# A helical minibinder against replication factor A protein 3

The target was replication factor A protein 3 from leotiomyceta fungi, the small subunit of a complex that binds single-stranded DNA.

Target sequence, possibly a single domain: MDQVTPRITSRYLDSFVGQVVMIVGKVAQLRGDTAVVDSDGNITAQLNRESHLTTGNAVQLIGKVNPDLSVKVMDSLDLGSGAAVDMGVYQALVEASHRVREIHF

Starting minibinder, 63 residues: NPIFEDLRIAKMIIKKVIEILEEAEEEDGDDEGDDEEKKYVKKLKKALKFLDKIQEKWEKKYQ

Co-folded model of the target and the binder:
Amino acid sequence: MDQVTPRITSRYLDSFVGQVVMIVGKVAQLRGDTAVVDSDGNITAQLNRESHLTTGNAVQLIGKVNPDLSVKVMDSLDLGSGAAVDMGVYQALVEASHRVREIHF
Amino acid sequence: NPIFEDLRIAKMIIKKVIEILEEAEEEDGDDEGDDEEKKYVKKLKKALKFLDKIQEKWEKKYQ
């Protein structure tokens, strides 16, 4: 079984420092080269030139968790209107994925 | 491509959790007291559909 990139929310950040993670959240704010993305809490995303986020939309980020708990974005995917994305569903997915990781993936 | 392998594994995990929870419901989970577990299973089934949508969007980005 190949490596798996963990799917997380904000509360997992301190457990994944230095690791590449996947995060789904809603873009709350954009400022220059940073964004605030809400994924059961605010995450500061450090964007690259290819990152195209839209305030009010949901996004999936792939990025590395920094020691200050910001995320250096490596890739992003626009998921459309944030109202169409159910964060409770994403939270359940995240919780389930971490329970089963203990079984060897 | 690691993105699509991660999606395959995530779906496999979610399907396994659903199977485990539905087997437990068959033993004693038909009562009203298990409404929270039924809601959780429903959310996990929605999560599979959510992952399918994400996969479609990634496929379009990297075709």

The site combined a largely nonpolar target helix (Val89, Ala92, Leu93, Val100), neighbouring strands (Met22, Val24, Ile62, Asp75, Leu77) and a loop near the amino terminus. The binder laid two helices across it. All structures were computer models, and all effects on binding were predicted from them rather than measured. Each candidate was compared with the parent sequence, the best design up to that point.

## 1. Positions 5 and 10

Arginine in place of Glu5 and glutamate in place of Ala10 gave a large predicted gain. On the binder's first helix, Ala10 had only grazed target Arg7, whereas glutamate formed a salt bridge with it and lay against target Leu93. Position 5, previously without a lasting contact, hydrogen-bonded to the backbone of target Gln3. Either edit could have contributed, and both entered the parent sequence.

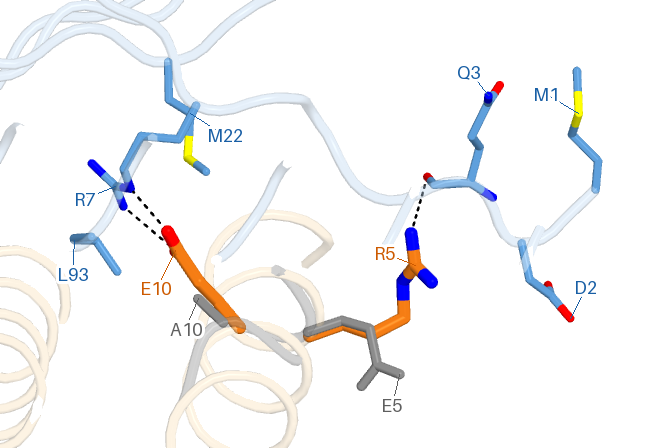
Glutamate in place of Ala10 and arginine in place of Glu5, with old side chains gray, new ones orange, and target residues, including Gln3, Arg7 and Leu93, blue. Here and below, any dashes link polar atoms that lie close in one sampled model; some don't hold up in repeat predictions, and the text doesn't count them.

## 2. Positions 9, 40 and 47

With tryptophan in place of Ile9, lysine in place of Tyr40 and leucine in place of Ala47, predicted affinity fell sharply. Position 9 still touched target Val4, but position 40 lost target Ala92. Leu47 spread over target Val89, Ala92 and Leu93, while binder Ile14, Leu44 and Lys46 lost contacts there, suggesting that its bulk crowded a close-fitting surface.

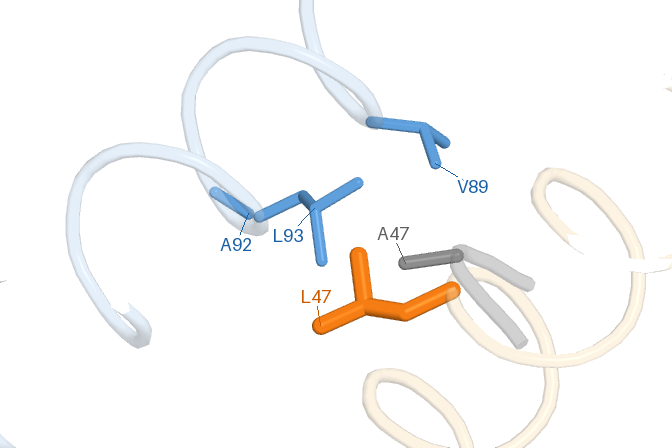
Leucine in place of Ala47, beside target Val89, Ala92 and Leu93.

## 3. Position 13

Tyrosine in place of Ile13 left predicted binding essentially unchanged. Both side chains rested on target Val100, so the ring apparently added little. Isoleucine stayed.

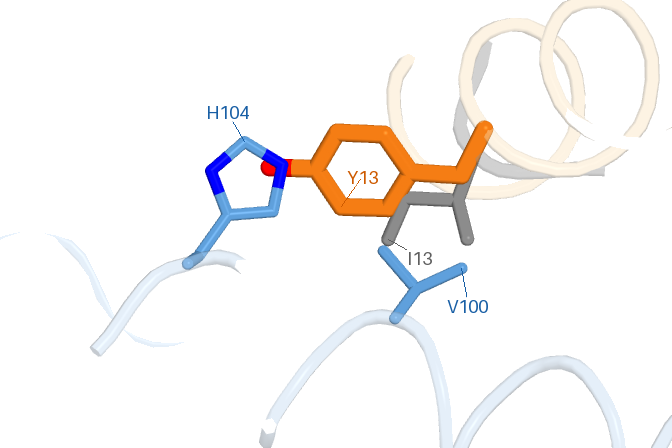
Tyrosine in place of Ile13, near target Val100 and His104.

## 4. Positions 6, 10 and 50

Asparagine in place of Asp6, alanine in place of Glu10 and leucine in place of Phe50 reduced predicted binding. The salt bridge to target Arg7 disappeared, a plausible cause, although Asn6 hydrogen-bonded to that arginine. On the second helix, position 50 exchanged target Val24 and Val85 for Tyr90.

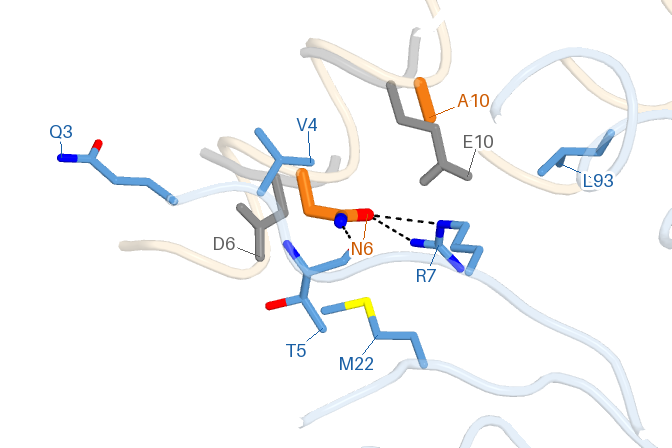
Asparagine in place of Asp6 and alanine in place of Glu10, near target Thr5, Arg7 and Met22.

## 5. Positions 10 and 62

This candidate carried alanine in place of Glu10 and leucine in place of Tyr62, and computed binding went down. It lacked both the salt bridge to target Arg7 and the tyrosine's hydrogen bond to target Asp75. Either missing polar contact might have been responsible.

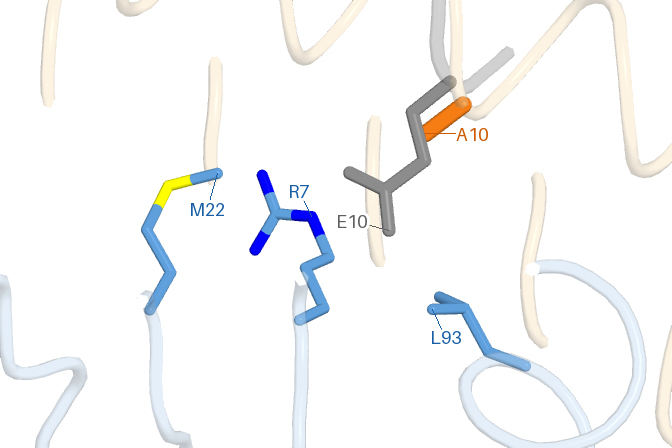
Alanine in place of Glu10, near target Arg7, Met22 and Leu93.

## 6. Positions 50 and 54

Tryptophan in place of Phe50 and valine in place of Ile54 came out about level in the prediction. The larger ring kept target Val24 and Val85 and added Tyr90 and Leu93, while binder position 54 still only skimmed the strands. Wider contact brought no evident benefit, and neither edit was kept.

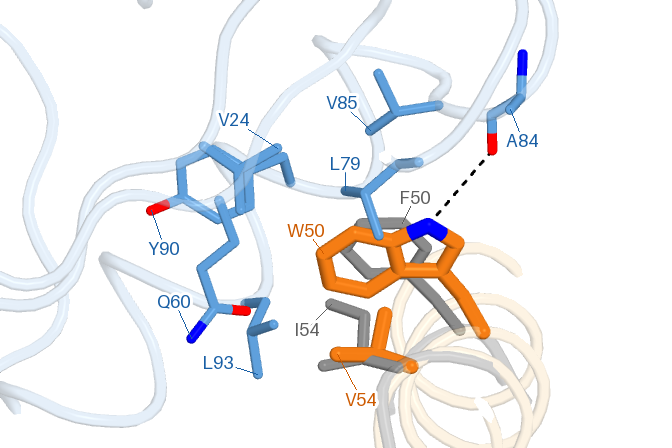
Tryptophan in place of Phe50 and valine in place of Ile54, near target Val24, Leu79, Val85 and Tyr90.

## 7. Position 10

Tryptophan in place of Glu10 produced a predicted loss. The ring touched target Val4, Pro6, Arg7, Leu93 and Ser97 and hydrogen-bonded to the Thr5 backbone, but could not form a salt bridge. Charge pairing appeared to matter more here than coverage.

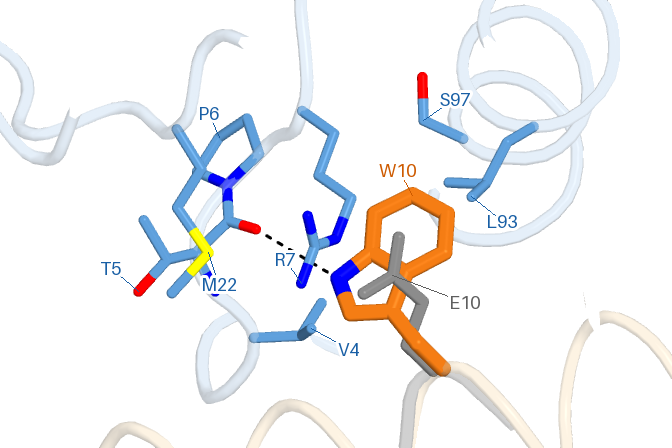
Tryptophan in place of Glu10, among target Val4, Thr5, Pro6, Arg7 and Leu93.

## 8. Positions 3, 44 and 47

With valine in place of Ile3, valine in place of Leu44 and methionine in place of Ala47, predicted affinity fell. Val3 retained target Ile62, but the shortened residue 44 lost target Ala92. Met47 covered target Ala92 and Leu93, and binder Ile14 again lost Leu93. Crowding at position 47 remained a possible explanation, never tested alone.

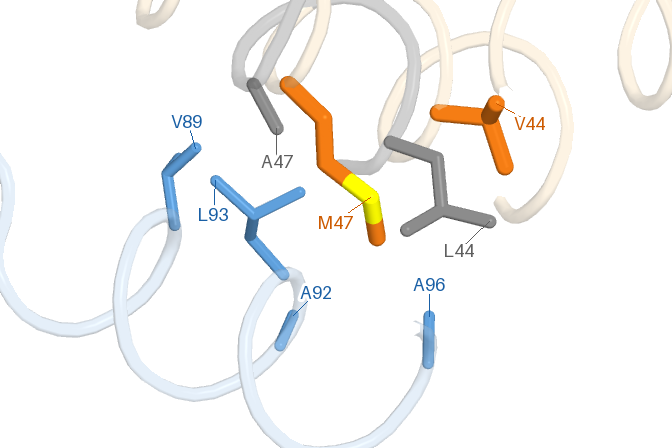
Methionine in place of Ala47 and valine in place of Leu44, facing target Ala92, Leu93 and Ala96.

## 9. Position 12

Lysine in place of Met12 made no appreciable difference to computed binding. Neither side chain engaged the target consistently from this first-helix position, and the edit was dropped.

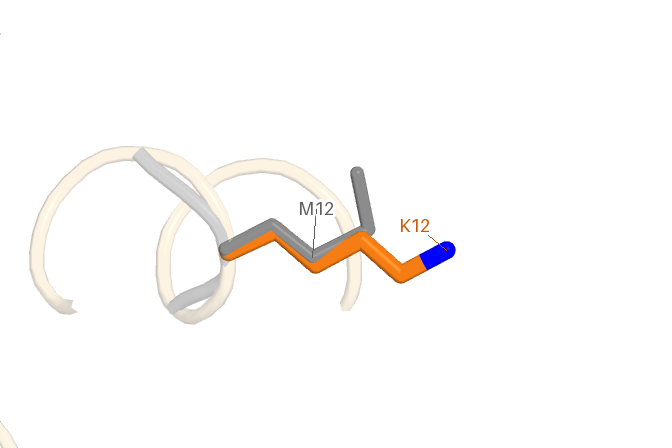
Lysine in place of Met12, with no target residue close enough to show.

## 10. Positions 10, 13 and 62

Asparagine in place of Glu10, tryptophan in place of Ile13 and glutamine in place of Tyr62 caused a large predicted loss. Neutral Asn10 offered target Arg7 only a hydrogen bond, and Gln62 no longer engaged target Asp75. Trp13 reached beyond target Val100 to Val4 and Ser97, apparently without compensating.

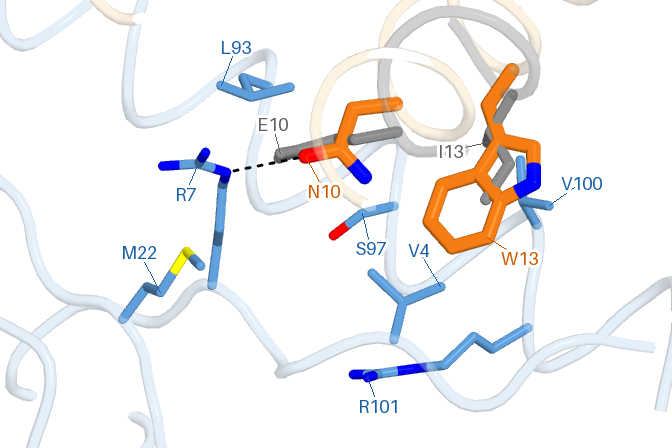
Tryptophan in place of Ile13 and asparagine in place of Glu10, near target Val4, Arg7, Ser97 and Val100.

## 11. Positions 37, 40 and 50

Leucine in place of Glu37, phenylalanine in place of Tyr40 and leucine in place of Phe50 improved predicted binding. Position 37 still had no lasting partner, position 40 remained on target Ala92, and position 50 moved from target Val24 and Val85 to Tyr90. Binder Leu44 gained target Ala96. The second helix may have settled more snugly, but the contacts singled out no edit. All three joined the parent sequence.

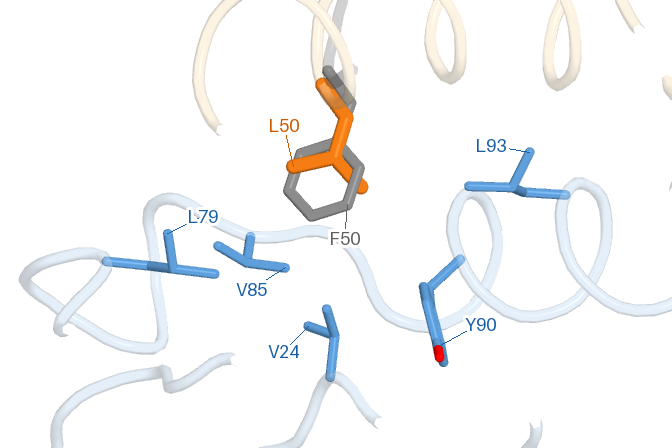
Leucine in place of Phe50, near target Val24, Val85 and Tyr90.

## 12. Positions 13 and 54

The candidate with methionine in place of Ile13 and histidine in place of Ile54 came out behind in the prediction. The positions kept their respective target partners, Val100 and Leu79, and binder Trp58 even gained a hydrogen bond to target Gln60. The contacts did not explain the loss.

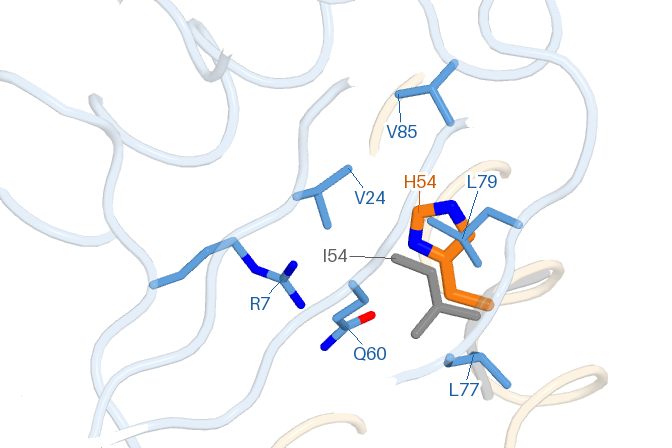
Histidine in place of Ile54, near target Gln60, Leu77 and Leu79.

## 13. Position 10

With alanine in place of Glu10 as the only edit, computed binding went down. The methyl group scarcely reached target Arg7, giving up the salt bridge and the contact with target Leu93. This isolated the value of glutamate, implying that its removal had also hurt candidates 4 and 5.

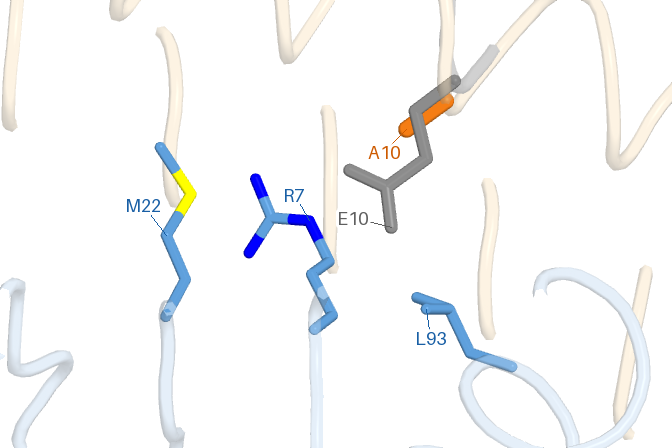
Alanine in place of Glu10, beside target Arg7, Met22 and Leu93.

## 14. Position 6

Asparagine in place of Asp6 left predicted affinity about the same. The amide kept the hydrogen bond to the backbone of target Thr5 but lost the one to its side chain. Binder Glu10 lost some packing yet retained its salt bridge. A charge at position 6 seemed dispensable, though the edit was not adopted.

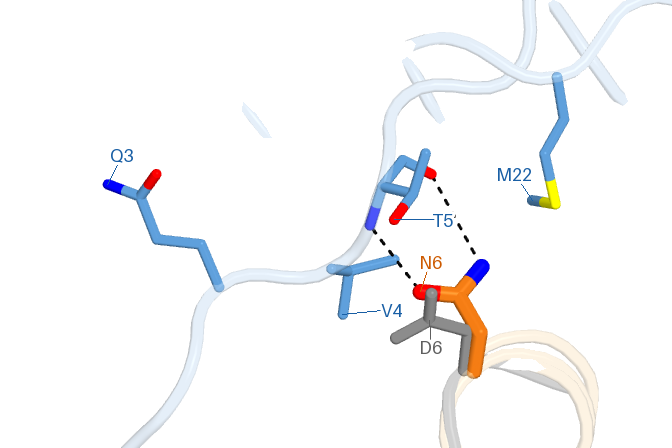
Asparagine in place of Asp6, near target Val4, Thr5 and Met22.

## 15. Positions 20, 33 and 62

With glutamate in place of Ile20, glutamate in place of Gly33 and leucine in place of Tyr62, predicted binding was roughly unchanged. Positions 20 and 33 had no regular target partners before or after. Leu62 lost the hydrogen bond to target Asp75, suggesting that this bond mattered little, unless the other edits offset its loss. The parent sequence stood.

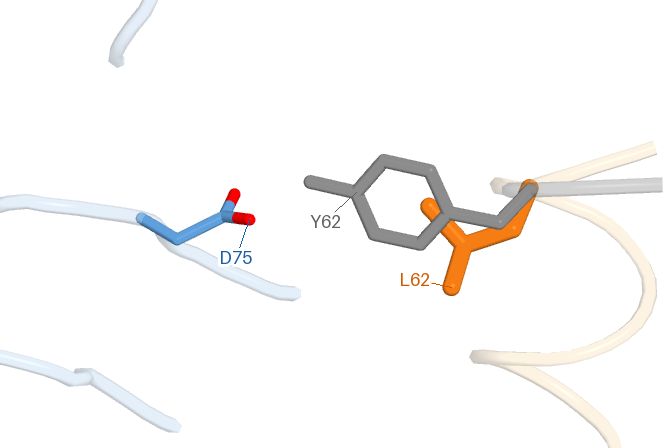
Leucine in place of Tyr62, near target Asp75.

## 16. Position 6

With isoleucine in place of Asp6, predicted affinity rose. The residue gave up contact with target Val4 and hydrogen bonds to Thr5, and settled against target Met22. Binder Lys61 also gained target Leu77. A nonpolar side chain probably suited the methionine and avoided the cost of stripping water from aspartate or asparagine. The edit was carried forward.

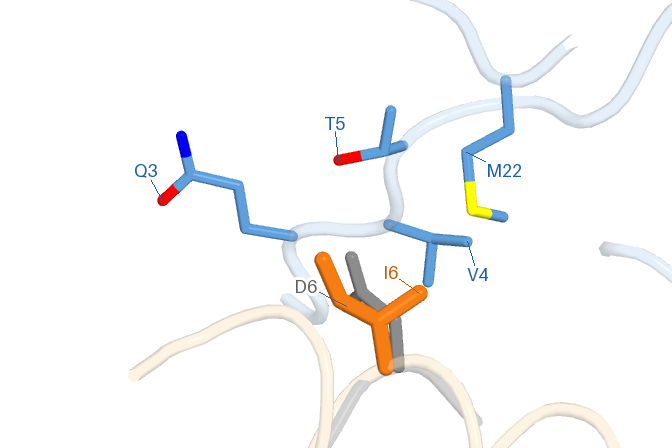
Isoleucine in place of Asp6, near target Val4, Thr5 and Met22.

## 17. Positions 15, 16 and 34

Arginine in place of Lys15, phenylalanine in place of Lys16 and valine in place of Asp34 reduced predicted binding. Lys16 had lain against target Phe105, as lysine's long chain can against an aromatic ring, and Phe16 did not. Positions 15 and 34 had no persistent target contact either way, making position 16 the likeliest, though unproven, cause.

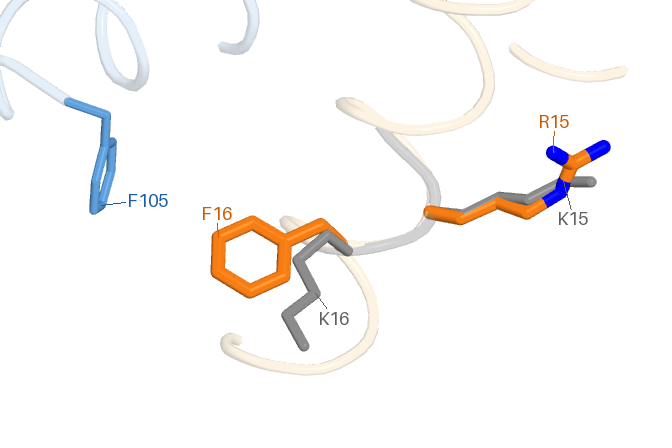
Phenylalanine in place of Lys16 and arginine in place of Lys15, near target Phe105.

## What the target favored

Candidate 16, which included the edits of candidates 1 and 11, was the best overall. It came out far ahead of the start in the prediction, with a confidently modelled interface.

Final sequence: NPIFRILRIEKMIIKKVIEILEEAEEEDGDDEGDDELKKFVKKLKKALKLLDKIQEKWEKKYQ

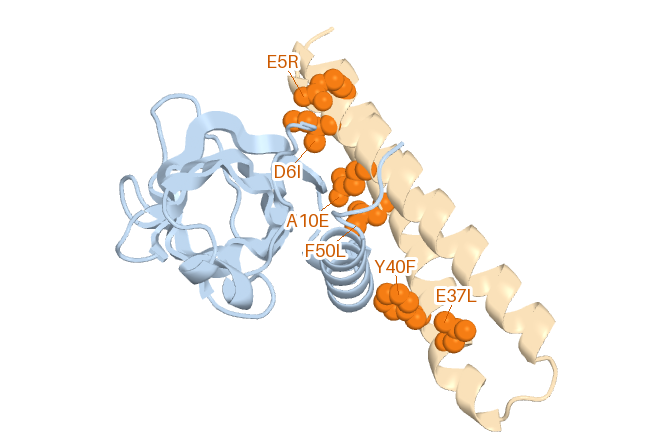
The final complex, with the target pale blue, the binder pale orange and side chains that differ from the start as orange spheres.

The predictions most clearly favored glutamate at binder position 10, paired with target Arg7, and nonpolar isoleucine at position 6, against target Met22. Every candidate that replaced Glu10 fell behind.

Around them lay a mostly hydrophobic interface. Binder Ile13, Ile14, Val17, Phe40, Leu44, Ala47 and Leu51 covered the target helix, while binder Ile3, Ile54 and Trp58 covered the strands. Binder Lys61 paired with target Asp75, and binder Lys16 met target Phe105. Several of these residues were never varied, and binder Leu37, Phe40 and Leu50 were favored only as a group.

Combined edits argued, less firmly, against enlarging binder Ala47, shortening Leu44, replacing Lys16, or placing lysine at position 40 or histidine at 54. Larger aromatic residues at positions 10, 13 and 50 brought no predicted gain. Overall, the predictions favored matched charge and close nonpolar fit over added bulk.